Scientist: What surface of the target does the binder cover?

Colleague: A face of a Hyphomicrobiales cold-shock DNA-binding protein, mostly strands, with exposed aromatic rings bordered by charged residues.

Scientist: Here is the target: MNFFCVTITRNVRVCALEKNMTTGTVKWFNGQKGFGFIQPDDGGNDVFVHVSAVERAGLAGLAEGQKVNFELKTDKMRGKVSAENLSLA

And the starting 88-residue minibinder: SSFVELAARNFLREVKNLKKESEIVNKLVDFALRYPKKHRKRILKEFKKGVPKKVIRQLVQTVQFLAELEGGDDDDEDFDFDFDDEEN

The two are predicted to dock like this:
Amino acid sequence: MNFFCVTITRNVRVCALEKNMTTGTVKWFNGQKGFGFIQPDDGGNDVFVHVSAVERAGLAGLAEGQKVNFELKTDKMRGKVSAENLSLA
Amino acid sequence: SSFVELAARNFLREVKNLKKESEIVNKLVDFALRYPKKHRKRILKEFKKGVPKKVIRQLVQTVQFLAELEGGDDDDEDFDFDFDDEEN
């Protein structure tokens, strides 16, 4: 686990649980099928998001163009990546 | 079997003219999931020949996630696909 504390006080904070949170823009979300993709602001590959993660965040769904904060969840065996811990940005 | 591969190729030709990437991905996912797991790898390989890498990456991730929700007891070995992860 490559966690580093990035901020303490105002500009550096304890990152013990601050993981690799990132911001992205919802590229599209299909509420009927229950999945979509988020384009990270940092660039890189679009990130899969399932409706279960959206519901856990207390959201009714995602709209195309919506900015969100999320955590990347990586399955170490296959490199599967999905969005978790969503919140509106 | 060559029938499954031909069906996938013909379906891809019909949907790749859609304007929205989301519609293409959604229809390809639906097609792939109609088939038993043993055919899905071959279907996805046929789709890979005709779509951009970002489309096939989304498609593979989606099919893998949704297939795991099925909870099947067959072997769970994921197929190796070129995810093209070296662009970091």

Colleague: The binder's second and fourth helices lie across that face. Every structure and binding outcome here comes from computation, with nothing measured. Each round is compared with the reference, the best design so far.

Scientist: Binder Q58, in helix 4, rests on target F37 and hydrogen-bonds to target D46. Is Q58I likely to make the binder stickier?

Colleague: No, likely far less sticky. No reliable bound arrangement emerges. Isoleucine cannot make that hydrogen bond, and its branching near the backbone may fit poorly.

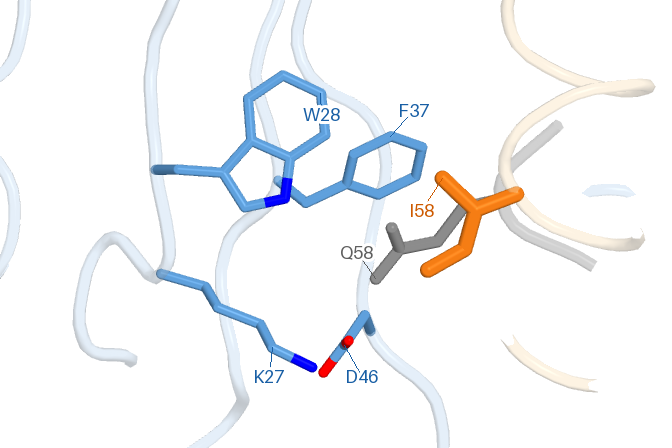
Q58I near target K27, W28, F37 and D46, with the old side chain gray, the new one orange and the target's residues blue. Here and below, any dashes link polar atoms that lie close in one sampled model; the text follows the consensus of the predictions, so the two can differ.

Scientist: Binder F65, further along that helix, lies against target F48 and H50. With F65L, is predicted binding tightened or loosened?

Colleague: Loosened, by the look of it. Leucine keeps target F48 and meets K80, but leaves H50. Despite some gains elsewhere, a flat ring probably spans these aromatic neighbors better.

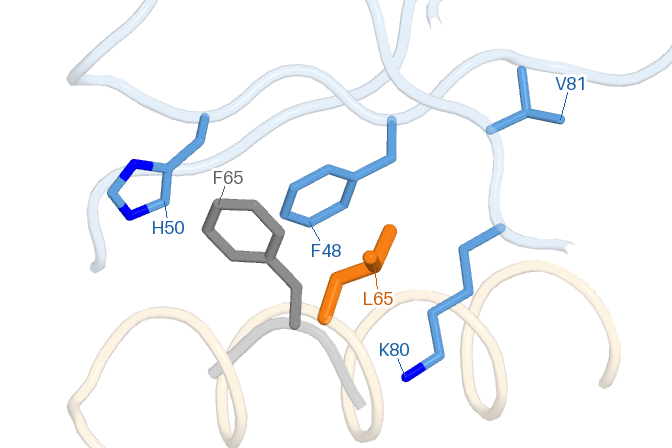
F65L near target F48, H50, K80 and V81.

Scientist: Does Q58M, replacing the glutamine against target F37 and D46, undermine what the reference does well?

Colleague: No, it is predicted to build on it, and becomes the reference. Methionine touches target K27, F37 and D46. The hydrogen bond is evidently dispensable, and a flexible, unbranched, nonpolar chain may settle where isoleucine cannot.

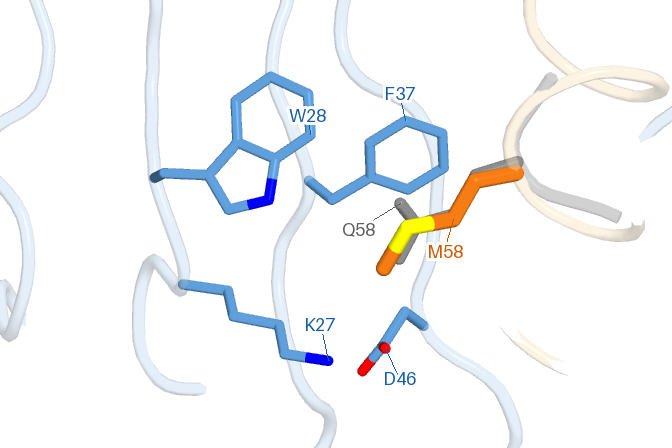
Q58M near target K27, W28, F37 and D46.

Scientist: Binder E68, in helix 4, forms a salt bridge with target K80 and sits near the like-charged target D75. Does E68D render the binder less effective?

Colleague: No, it is predicted to be about equally effective, so E68 stays. Aspartate keeps the bridge and is no longer close to target D75. Either acid seems to serve.

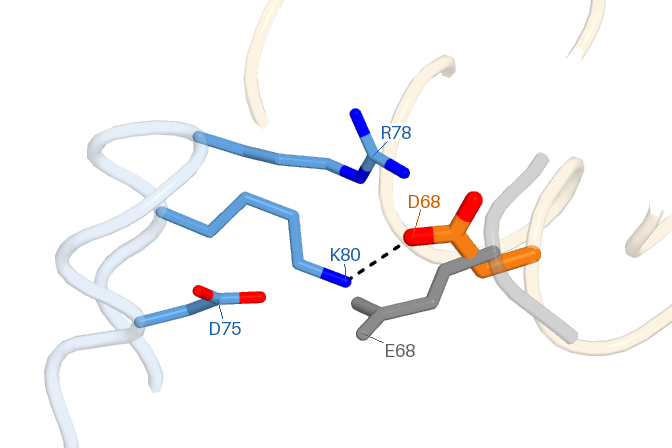
E68D near target D75, R78 and K80.

Scientist: Binder V29, in helix 2, has no steady target contact, M58 touches target K27, F37 and D46, and Q64 leans on target K80. Are V29A, M58L and Q64E together likely to make it stickier?

Colleague: No, likely much less sticky. Leucine loses target K27, glutamate only grazes K80, and alanine makes no lasting contact. Thinner packing may be responsible, but no single replacement can be blamed.

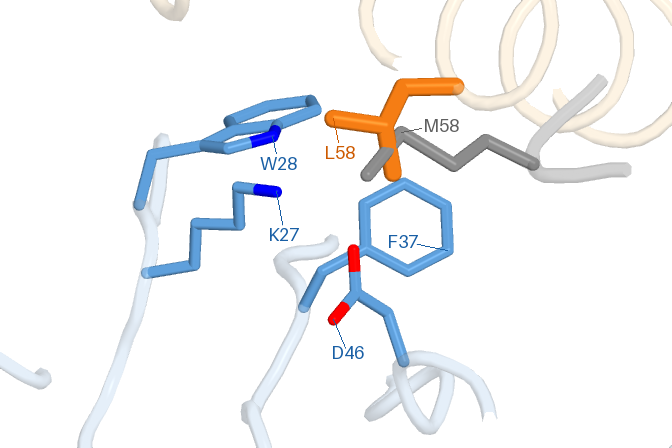
M58L near target K27, W28, F37 and D46.

Scientist: Binder F81 is in the loop that forms the tail, with no lasting target contact. With F81L, is binding tightened or loosened?

Colleague: Seemingly neither, in the prediction, and the reference stands. Leucine also stays clear of the target.

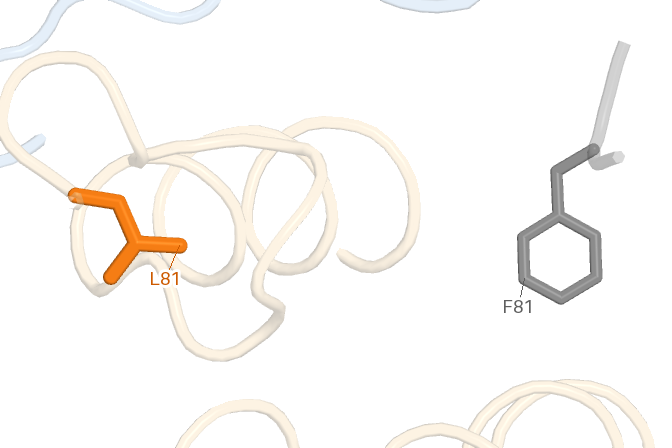
F81L, with the old binder laid onto the new pose and no target residue near enough to draw.

Scientist: The binder's own D75, also in the tail, has no regular partner on the target. Does D75E undermine the reference?

Colleague: No, it is expected to keep pace, and is not adopted. The longer acid finds no partner either.

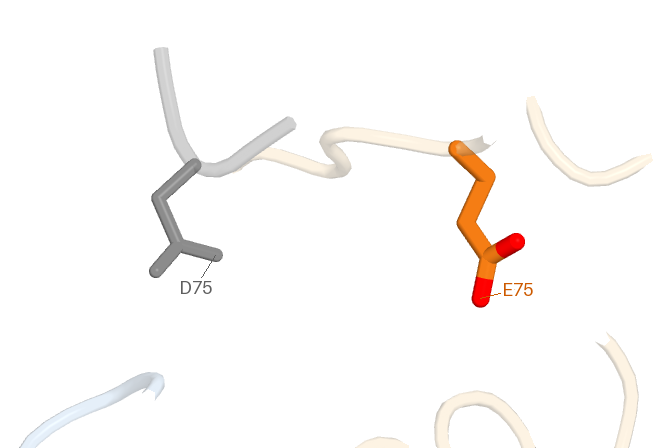
Binder D75E, with the old binder overlaid on the new pose and no target residue within drawing range.

Scientist: Binder N26, in helix 2, touches target K33 in the reference. Does N26I render the binder less effective?

Colleague: No, more effective by prediction, so I26 joins M58 in the reference. Isoleucine contacts target W28, N30, K33 and F35. It probably fills the space between the two rings with nonpolar surface that asparagine lacks.

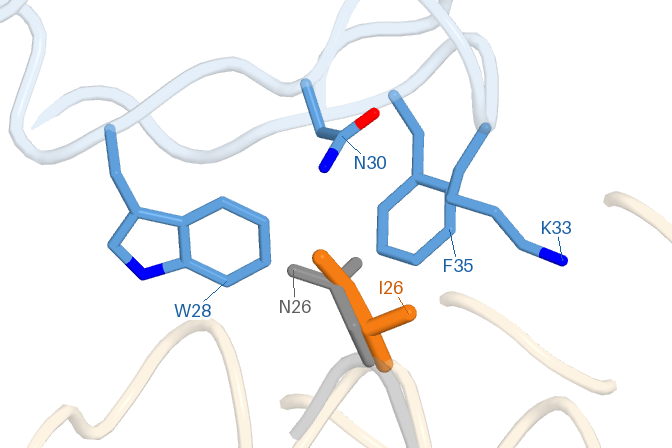
N26I near target W28, N30, K33 and F35.

Scientist: Binder F65 lies on target F48 and H50, L66 on target F35, and E87 in the tail has no steady contact. Are F65Y, L66M and E87Q likely to make it stickier?

Colleague: Yes, likely stickier, and all three enter the reference. Tyrosine keeps both partners, while methionine holds target F35 and adds H50. Q87 remains unengaged, and binder Q64 leaves target K80. Fuller coverage of H50 could explain the gain, though the credit cannot be divided.

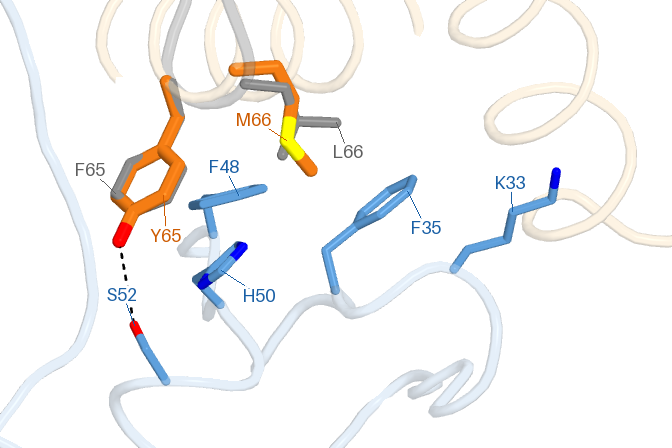
F65Y and L66M near target K33, F35, F48, H50 and S52.

Scientist: Binder I26 touches target W28, N30, K33 and F35, M58 now touches F37 and D46, and Y65 covers F48 and H50. With I26A, M58L and Y65N, is binding tightened or loosened?

Colleague: Greatly loosened, by the look of the prediction. Alanine loses target W28 and merely brushes the rest, while leucine keeps methionine's partners. Asparagine retains target F48 and hydrogen-bonds to the V81 backbone, but gives up H50. Binder D30 also loses its salt bridge to target K33. Together, the smaller side chains probably leave the rings poorly covered.

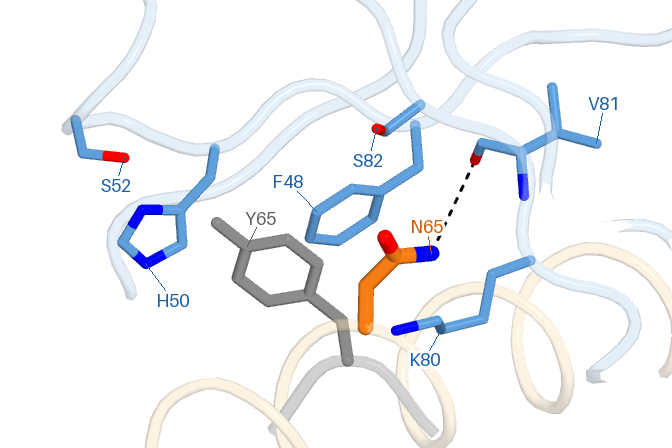
Y65N near target F48, H50, S52, K80, V81 and S82.

Scientist: Binder D76, in the tail, just grazes target R78. Does D76Y undermine the reference?

Colleague: No, it is predicted to keep pace, and D76 stays. Tyrosine finds no steady contact, so that glancing touch apparently matters little.

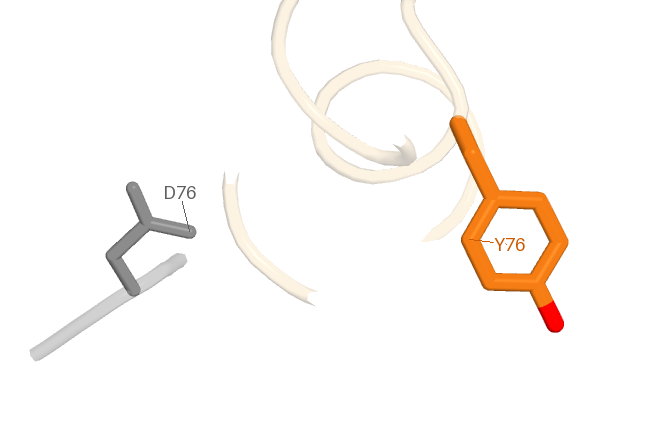
D76Y, with the old binder laid onto the new pose and no target residue close enough to show.

Scientist: In helix 2, binder E21 salt-bridges target K27 and hydrogen-bonds to W28, on which binder V25 rests. In helix 4, binder Q61 lies against target F48 and hydrogen-bonds to its backbone. Do E21D, V25Y and Q61A render the binder less effective?

Colleague: Yes, far less effective in the prediction, with no dependable placement on the target. Aspartate may fall short, tyrosine may crowd target W28, and alanine has no side-chain hydrogen bond to offer. Any of these could contribute.

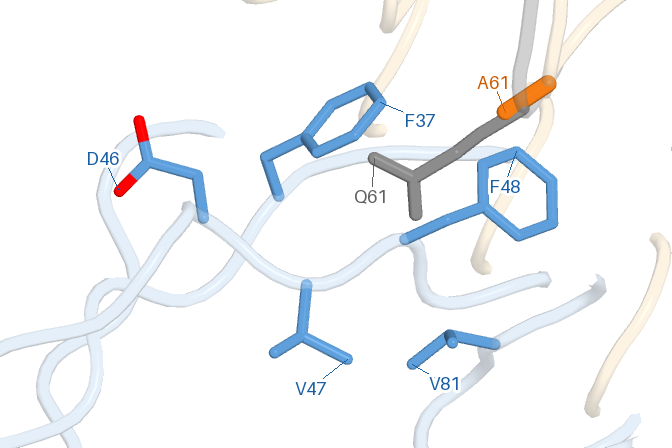
Q61A, with the variant laid onto the earlier design's pose, near target F37, D46, V47, F48 and V81.

Scientist: Binder Y65 spans target F48 and H50. Is Y65L alone likely to make it stickier?

Colleague: No, likely less sticky. Leucine again touches target F48 and K80 but misses H50, and binder Q61 loses its hold on F48. That echoes F65L and suggests this position wants a ring.

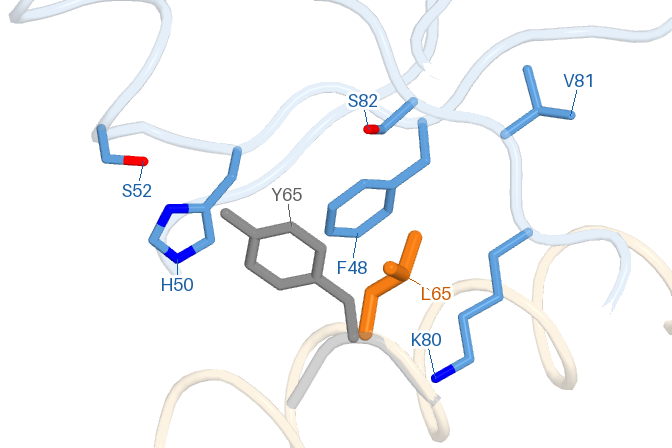
Y65L near target F48, H50, S52, K80, V81 and S82.

Scientist: Binder M58 contacts target F37 and D46, T62 sits on F35 and F48, and E68 pairs with K80. With M58V, T62I and E68V, is binding tightened or loosened?

Colleague: Sharply loosened, going by the model, and the binder shifts. V58 keeps only target F37, I62 adds F37 to threonine's partners, and V68 loses the salt bridge. Binder E21 also parts from target K27 and W28. Altered packing in helix 4 may pull helix 2 out of place, though the replacements cannot be separated.

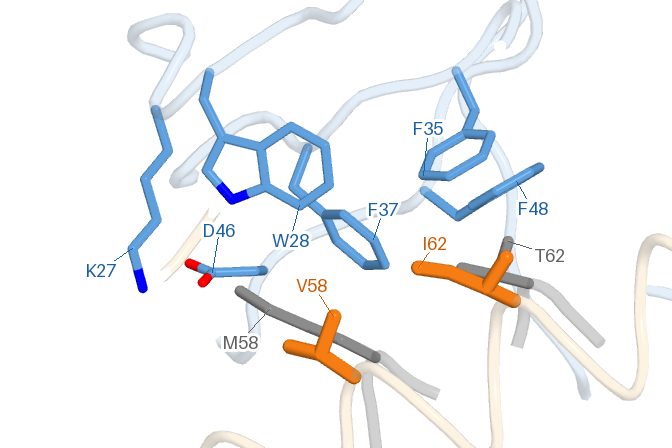
T62I and M58V near target K27, W28, F35, F37, D46 and F48.

Scientist: Binder I26 meets target W28, N30, K33 and F35, M58 meets F37 and D46, and Y65 meets F48 and H50. Do I26M, M58Q and Y65I undermine the reference?

Colleague: Yes, they are predicted to undermine it severely. Methionine misses target F35, isoleucine trades H50 for K80, and glutamine keeps F37 and restores the D46 hydrogen bond. Binder E21 loses its bond to target W28. Poorer coverage of the rings is a plausible shared cause.

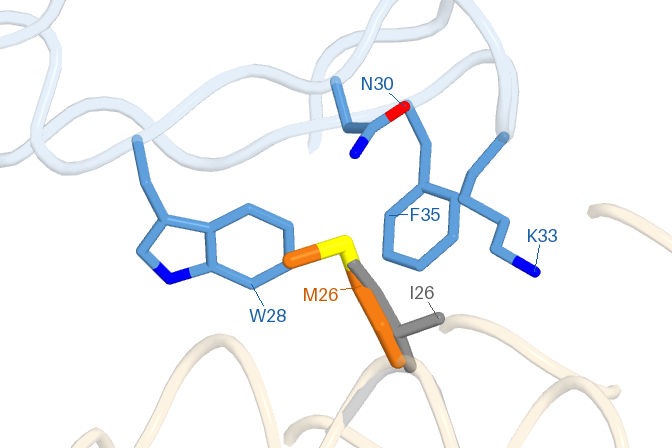
I26M near target W28, N30, K33 and F35.

Scientist: Binder M58 rests on target F37 and D46, Q61 holds F48 and its backbone, and D76 skims R78. Do M58Q, Q61M and D76E render the binder less effective?

Colleague: Yes, it is expected to be much less effective. Q58 hydrogen-bonds to target D46 and E76 gains a salt bridge with R78, but M61 abandons F48 for F37, and binder E21 loses its bond to target W28. The new polar contacts apparently cannot offset the losses. Since Q58 already ranks below methionine, Q61M cannot be singled out.

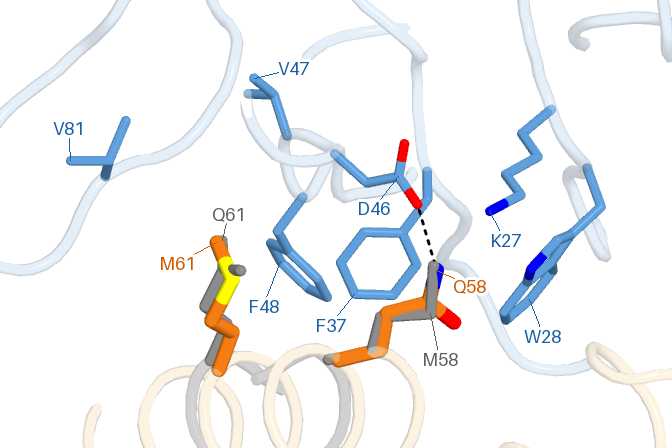
Q61M and M58Q near target K27, W28, F37, D46, V47, F48 and V81.

Scientist: Which design comes out best overall?

Colleague: The one carrying N26I, Q58M, F65Y, L66M and E87Q. Its modelled interface is confident, and it is predicted to bind far better than the start.

Its sequence is: SSFVELAARNFLREVKNLKKESEIVIKLVDFALRYPKKHRKRILKEFKKGVPKKVIRMLVQTVQYMAELEGGDDDDEDFDFDFDDEQN

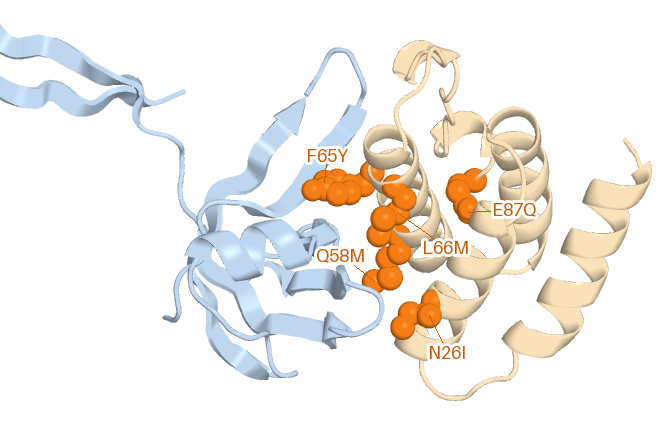
The final complex, with the target pale blue, the binder pale orange and side chains that differ from the start as orange spheres.

Scientist: So what does this target want from a binder?

Colleague: The predictions favor close nonpolar coverage of its rings. The clearest evidence is for isoleucine at binder position 26, between target W28 and F35, methionine at 58, over F37, and an aromatic at 65, spanning F48 and H50. Binder S22, V25, T62, M66 and L69 complete that cover, though their individual worth is untested.

Around it, the best model keeps binder E21 and D30 paired with target K27 and K33, an acid at 68 facing K80, binder R57 bonded to target N45, and binder Q61 bonded to the F48 backbone.

The predictions argue against isoleucine at 58 and leucine at 65. More tentatively, since these come only in combinations, they disfavor shrinking 26 or removing the amide at 61. Single replacements in the tail make little predicted difference.